Designing a minibinder against the bacterial ethanolamine utilization protein EutN

Target sequence: MILAKVLGPVVATAKHPSFIGRTIYVVQPVDSQKKPTGKSFLALDNVQARKEDLVLVLREGNGCRQILKDDLAPVNALITGIVDQVD

Starting binder sequence: SKLPELKKAILEAFAQMVAILSETDENGGDEDTQEELQSLAQKLKEALSTATDAEELKKKLTDLASDFDDDNELIADFFALALAEIEGFLEG

Predicted starting complex, target first:
Amino acid sequence: MILAKVLGPVVATAKHPSFIGRTIYVVQPVDSQKKPTGKSFLALDNVQARKEDLVLVLREGNGCRQILKDDLAPVNALITGIVDQVD
Amino acid sequence: SKLPELKKAILEAFAQMVAILSETDENGGDEDTQEELQSLAQKLKEALSTATDAEELKKKLTDLASDFDDDNELIADFFALALAEIEGFLEG
Repeated sequence: MILAKVLGPVVATAKHPSFIGRTIYVVQPVDSQKKPTGKSFLALDNVQARKEDLVLVLREGNGCRQILKDDLAPVNALITGIVDQVD
Repeated sequence: SKLPELKKAILEAFAQMVAILSETDENGGDEDTQEELQSLAQKLKEALSTATDAEELKKKLTDLASDFDDDNELIADFFALALAEIEGFLEG
């Protein structure tokens, strides 16, 4: 799992089953001091996270390349927790 | 259900991503992504304006994605999302 900051939501209007009832967020990897450690990506919310939250994200291996080659599963990152007490 | 509504949904998702990164233009990590999104914006608009049906739009976006298939995960994720929206349109 990696630590990331929630930057904001992307509202999808598609009826894809994996998106129904879920928010897609742009998230950016950060260190414990909230400094960027990598490029932003999309993650599916599972914990009712909000903009500016510090979150734990589960990613499948090389998720970006899998998403490009597999049109059926466009988001391979899941927000699994909100971190309340990191400085 | 109509092609113009599909095109609008794809363009709105793209615009939301651009706005999010512009709002958070802080201390790095995404500068190359912002430049790539600027380059993509014009090409995406052209593909949306010239496609006459959803199958053509799918082909145009698939071809366009190969031009950006290098090392930008957010752009890859956008194309995957857009292509999934088109597939949902074609199936439903």

All structures and effects described here come from comparing computer predictions, and none has been measured.

1. After I20V+E26I+D30T+E73D, is the binder predicted to attach better than the starting design? No, about as before, so the starting design remains the current lead. In helix 1, V20 covers the same target residues as isoleucine: L7, G8 and V26. The loop residue I26 gains contact with the target's K5, Q28 and P36. Meanwhile, T30 gives up the hydrogen bonds to target Q28 and S40, and the shorter D73 loses the salt bridge to target R59. Gains and losses may cancel, or each may matter little.

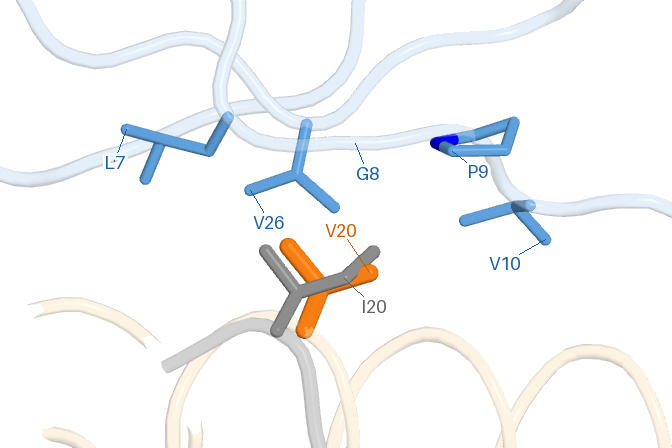
I20V beside target L7, G8, P9, V10 and V26, with the old side chain gray, the new one orange and the target's residues blue. Dashes in these pictures mark polar contacts in a single prediction; a bond that most other predictions lack is treated as absent in the text.

2. Is L81I+E85K tolerated without loss of predicted affinity? No, a great deal is lost, and the model cannot place the binder reliably. Both positions lie in helix 4. In the lead, L81 rests against the target's hydrophobic F19 and I24, while E85 touches target A14 and hydrogen-bonds to the backbone of T13. Isoleucine branches closer to the backbone and may fit poorly, and lysine's side chain cannot accept a hydrogen bond. Either replacement could be responsible.

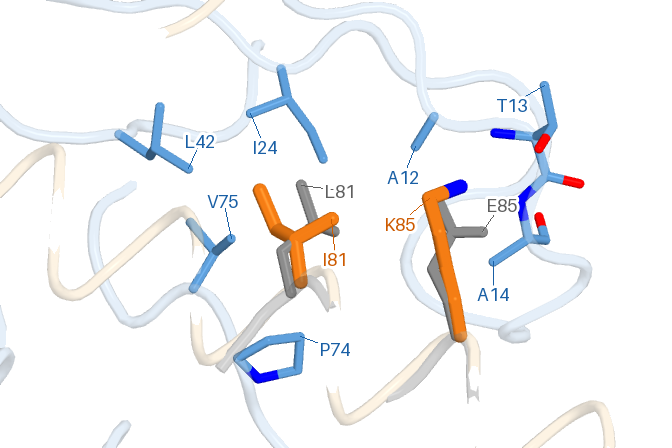
L81I+E85K laid onto the earlier pose, near target T13, A14 and I24.

3. Relative to the current lead, is L74D+D77T modelled as a tighter or a looser binder? Far looser, with no dependable bound arrangement. The lead's L74, in helix 4, sits against target V26, F41 and L42, and burying a charged aspartate there is probably costly. One turn along, D77 hydrogen-bonds to the backbone of target L42, which threonine may be unable to reach.

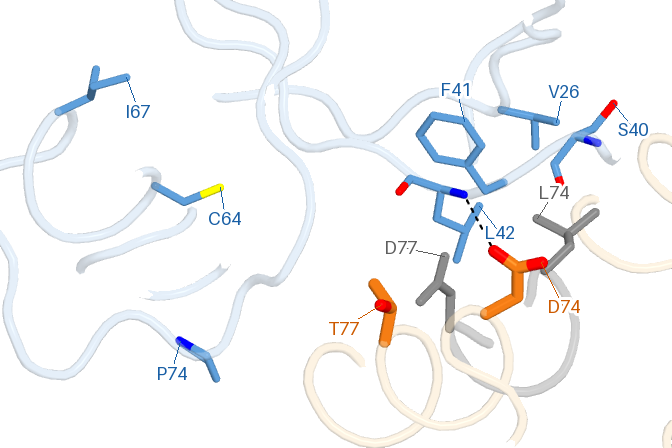
L74D+D77T near target V26, F41 and L42.

4. Should D71N+E73Q+L83Y+A84F be expected to bind worse than the current lead? No, about the same, and the lead stands. In helix 4, F84 extends alanine's contact with target P74 to A14, H16 and F19, so there appears to be room for a large side chain. Q73 trades the salt bridge with target R59 for contact with F41, while N71 and Y83 make no lasting contact. The broader coverage brings no net gain in this combination.

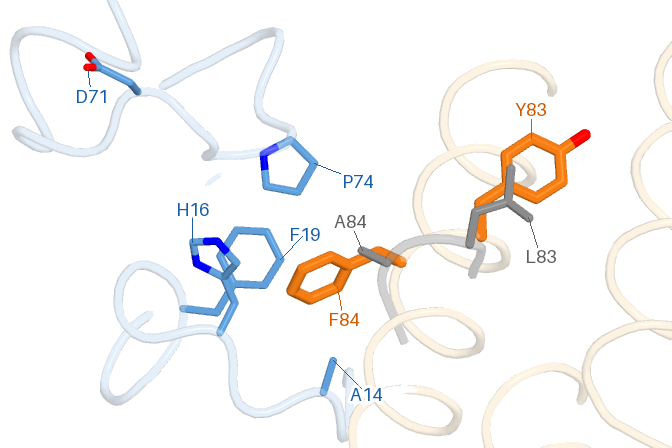
A84F and L83Y, with target A14, H16, F19 and P74.

5. Would A13G+D30I hurt how the binder sticks to the target? Yes, it is predicted to hurt. The loop residue I30 loses aspartate's hydrogen bonds to target Q28 and S40, but those also disappear in step 1 without a net penalty. Position 13 only grazes the target before and after. Glycine's flexibility may destabilize helix 1, though the contacts do not settle the cause.

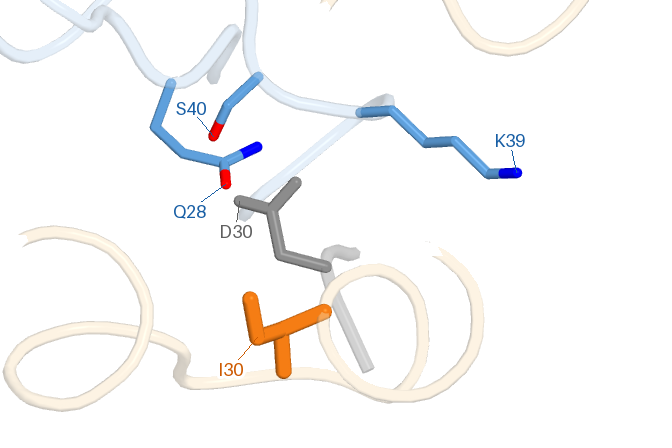
D30I beside target Q28, K39 and S40.

6. With E26W+D30Q+T33K+A84L, does the modelled binder attach better? No, about as before, although it shifts on the target. W26 now lies against target Q28 and K39, and L84 reaches target F19 as well as P74. Q30 and K33 have no persistent partner, and the binder's Q16 loses contact with target V10. Again a variant does without the hydrogen bonds at position 30, but the lead is unchanged.

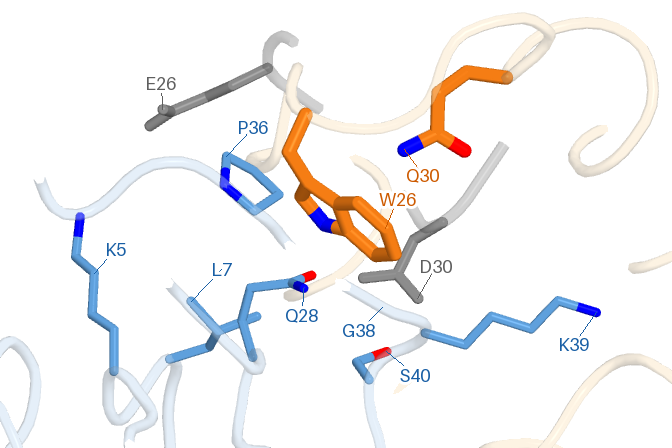
E26W and D30Q near target Q28, K39 and S40.

7. Is Q16S+M17I tolerated without loss of predicted affinity? Yes, and affinity even improves, so this pair is carried forward in a new lead. In helix 1, S16 keeps glutamine's contacts with target V10 and V11, including the hydrogen bond to the V11 backbone. I17 presses against target V10 and L42, whereas methionine only brushed the surface. The binder's A13 also gains a backbone-to-backbone hydrogen bond with target V11, and its I20 reaches target P9. Together, the more compact side chains may let the helix sit closer.

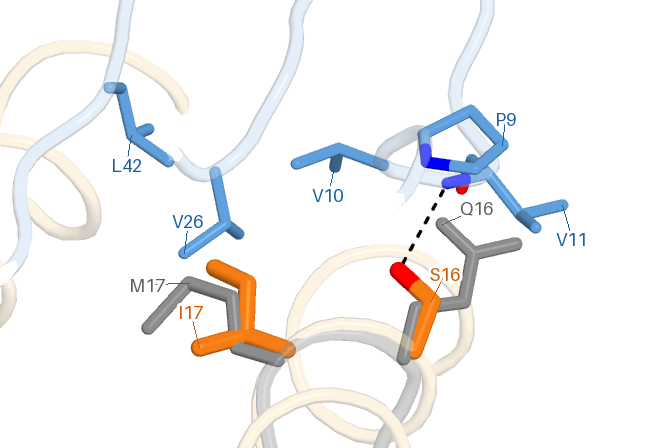
Q16S+M17I beside target P9, V10, V11 and L42.

8. Is L21S+D77H predicted to be tighter or looser than the current lead? Neither; it roughly matches the lead and is not kept. H77 preserves the hydrogen bond to the backbone of target L42 and adds contact with F41 and N76, suggesting that this position need not be negatively charged. S21 drops only the marginal contacts that leucine made from helix 1.

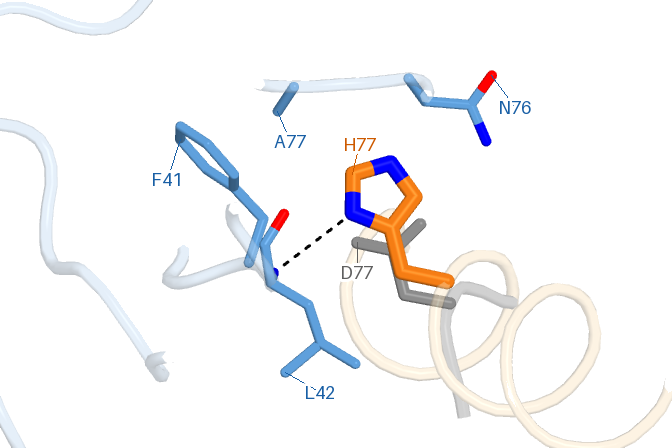
D77H beside target F41, L42 and N76.

9. Should A13I+I17L+E73A+D77R bind worse than the current lead? Yes, far worse in the prediction. I13 loses the backbone hydrogen bond with target V11, and L17 merely skims the V10 and L42 surface that isoleucine covered. In helix 4, A73 cannot pair with target R59, and R77 touches target L42 without bonding to its backbone. Both helices lose contacts at once, so no single replacement can be blamed.

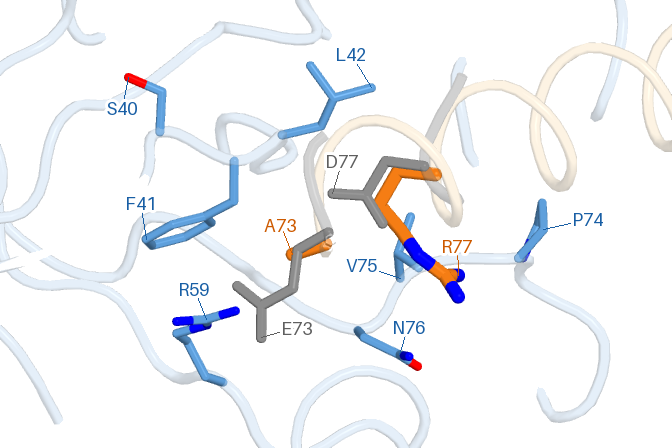
D77R and E73A near target F41, L42 and R59.

10. Would A9V+S16P+L74K+A80D hurt binding? Yes, it is predicted to hurt badly, and no reliable complex emerges. Proline at 16 removes the hydroxyl available for bonding to target V11 and may kink helix 1. Lysine at 74 brings a charge to the target's hydrophobic F41 and L42, as aspartate does in step 3. These are likelier causes than the replacements at 9 and 80, where the lead hardly meets the target, but none is tested alone.

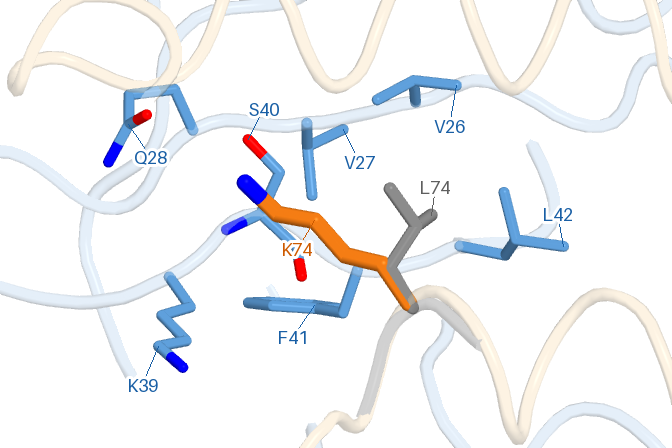
L74K laid onto the earlier pose, near target V26, F41 and L42.

11. After A13P+D30N, is the binder expected to attach better? No, about as before, so the lead stays. In the current lead, D30 just leans on target K39, and N30 restores the hydrogen bonds to target Q28 and S40. P13 contacts target A12 but loses the backbone bond with V11, while the binder's I17 comes away from target V10. A gain in the loop may offset a loss in helix 1.

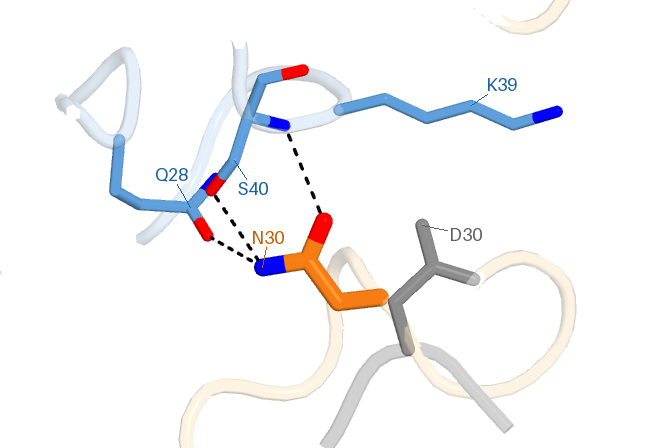
D30N beside target Q28, K39 and S40.

12. Is A9D+G29Y+D30N+E85Q tolerated without loss of predicted affinity? Yes, affinity improves, and all four replacements enter the lead. D9 adds a hydrogen bond from helix 1 to target T13. In the loop, Y29 lays its ring along target P36, T37 and G38, where glycine had no steady contact, and N30 again bonds to target Q28 and S40. Q85 loses glutamate's hydrogen bond to the backbone of target A14. The new contacts at both ends of the interface plausibly outweigh that loss, though their shares are unknown.

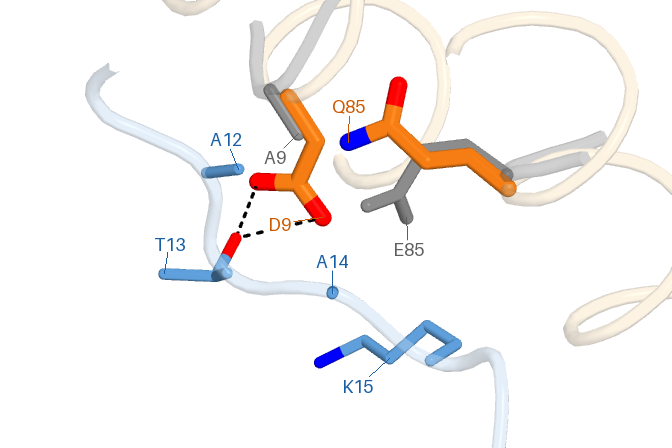
E85Q and A9D near target A12, T13, A14 and K15.

13. Against the current lead, is A13L+D71Q a tighter or a looser binder in the model? Neither, and it is set aside. L13 exchanges the backbone hydrogen bond with target V11 for contact with V10, so that bond seems dispensable here. Nearby, the binder's I20 gains target V10 while its I17 loses target L42. The loop position 71 has no steady partner in either version.

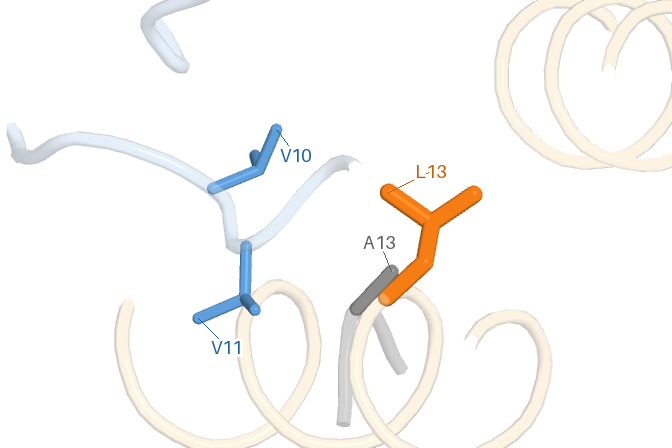
A13L beside target V10 and V11.

14. Should I17V+I20M+E73G+F89N be expected to bind worse than the current lead? Yes, worse. The smaller V17 only grazes target V10 and L42, although M20 keeps target L7, G8 and V26. G73 loses the salt bridge to target R59, and N89 gives up a faint contact with target K15. The binder shifts, and both its A13 and S16 lose their hydrogen bonds to target V11. A less secure seat for helix 1 is one plausible explanation.

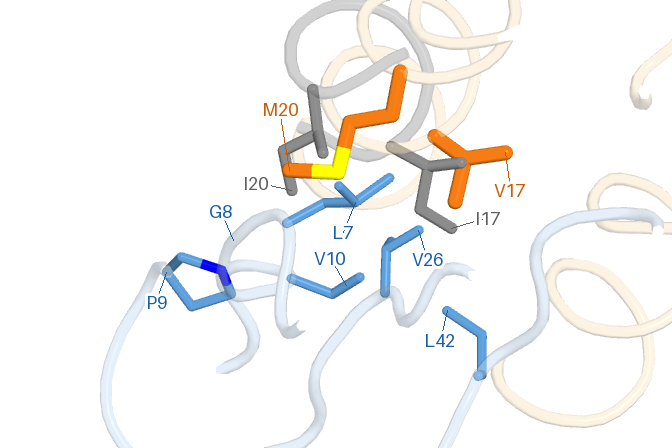
I20M and I17V near target L7, G8, V10, V26 and L42.

15. Would E12V+I20L+L74F+D77Y hurt how the binder holds on? Yes, the predicted damage is large, and the binder's position becomes uncertain. The lead's L74 and D77 both meet target L42, and two aromatic rings may crowd that spot and disrupt the hydrogen bond to its backbone. L20 also changes the shape facing target L7, G8 and V26, whereas position 12 has little contact to lose. Without a trustworthy structure, these explanations remain tentative.

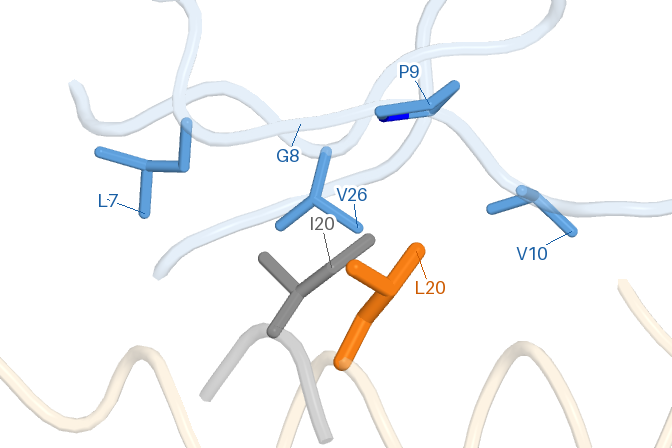
I20L beside target L7, G8 and V26.

16. With A13F+F78L, is the binder predicted to attach better? No, it attaches less well. F13 swaps the backbone bond with target V11 for contact with V10, as leucine does without penalty in step 13. L78 remains only lightly in touch with target L42, but its neighbor D77 now bonds to target N76 instead of the L42 backbone. That rearrangement may be the cost, arising from the bulk at 13 or from altered support for helix 4.

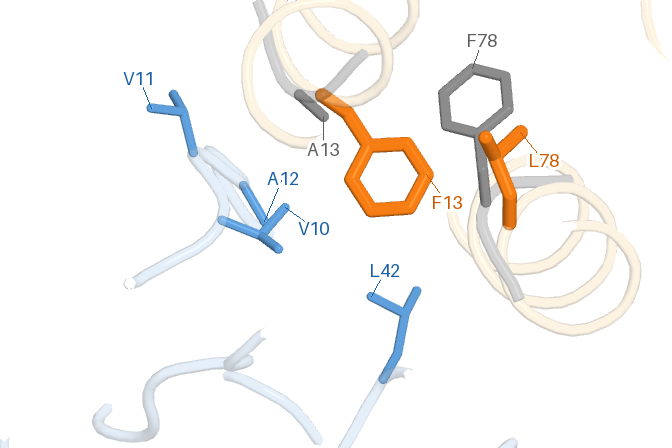
A13F+F78L with target V10, V11 and L42.

17. Is D77I+A84N tolerated without loss of computed affinity? No, the loss is large. I77 still touches target L42, but its hydrocarbon side chain cannot make a hydrogen bond. N84 bonds to the backbone of target K15 and H16 while leaving F19, which nonpolar residues at this position can reach. The binder's N30 also loses bonds to target Q28 and S40. The new polar contacts apparently cannot make up for what is lost.

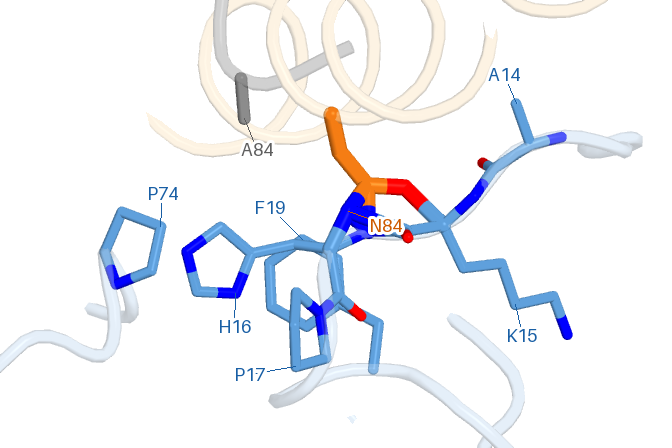
A84N beside target K15, H16 and F19.

18. Relative to the current lead, is L74I+A80R predicted to be a tighter or a looser binder? Tighter, and both replacements are kept. I74 preserves the hydrophobic contact with target F41 and L42, and the long R80 reaches target N76, where alanine had no steady contact. The binder's Q85 also settles against target A14. The gain comes even though Y29 leaves target P36 and N30 loses bonds to target Q28 and the S40 backbone, suggesting that the fit of helix 4 matters more than these loop contacts.

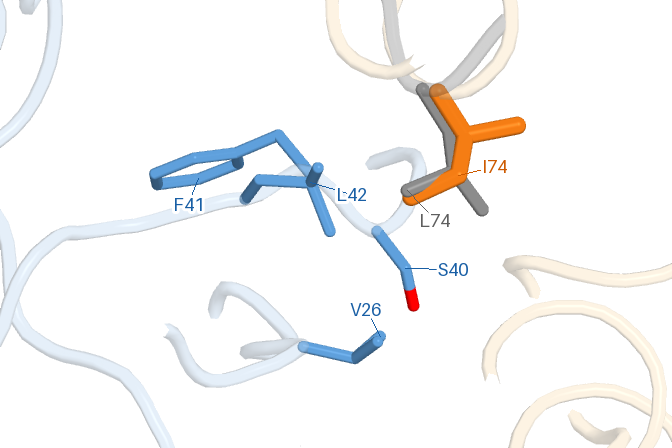
L74I beside target V26, S40, F41 and L42.

The design from step 18 is the best overall. It carries A9D+Q16S+M17I+G29Y+D30N+L74I+A80R+E85Q, has a confidently modelled interface, and is predicted to bind far better than the starting design.

Final binder sequence: SKLPELKKDILEAFASIVAILSETDENGYNEDTQEELQSLAQKLKEALSTATDAEELKKKLTDLASDFDDDNEIIADFFRLALAQIEGFLEG

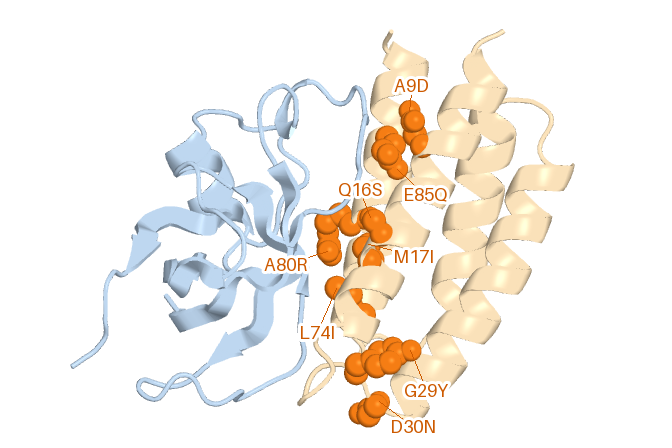
The whole final complex, with the target pale blue, the binder pale orange and the side chains that differ from the start as orange spheres.

Against EutN, the predictions favor two helices that combine hydrophobic contact with hydrogen bonds to the target's backbone. In helix 1, they favor serine at 16 bonding to target V11, isoleucine at 17 against target V10 and L42, and an aliphatic residue at 20 over target L7, G8 and V26. Aspartate at 9, bonding to target T13, belongs to an improved combination.

In helix 4, they favor isoleucine or leucine at 74 against target F41 and L42, and aspartate or histidine at 77 bonding to the L42 backbone. The best design also has arginine at 80 against target N76, leucine at 81 against target F19 and I24, and a nonpolar residue at 84 near target P74. The salt bridge from binder E73 to target R59 and the loop bonds at position 30 appear more negotiable.

The predictions argue against a charge or an aromatic ring at 74, losing the backbone hydrogen bond made by 77, proline at 16, and leucine or valine in place of I17. Every replacement was tried alongside others, so these preferences are inferred from combinations.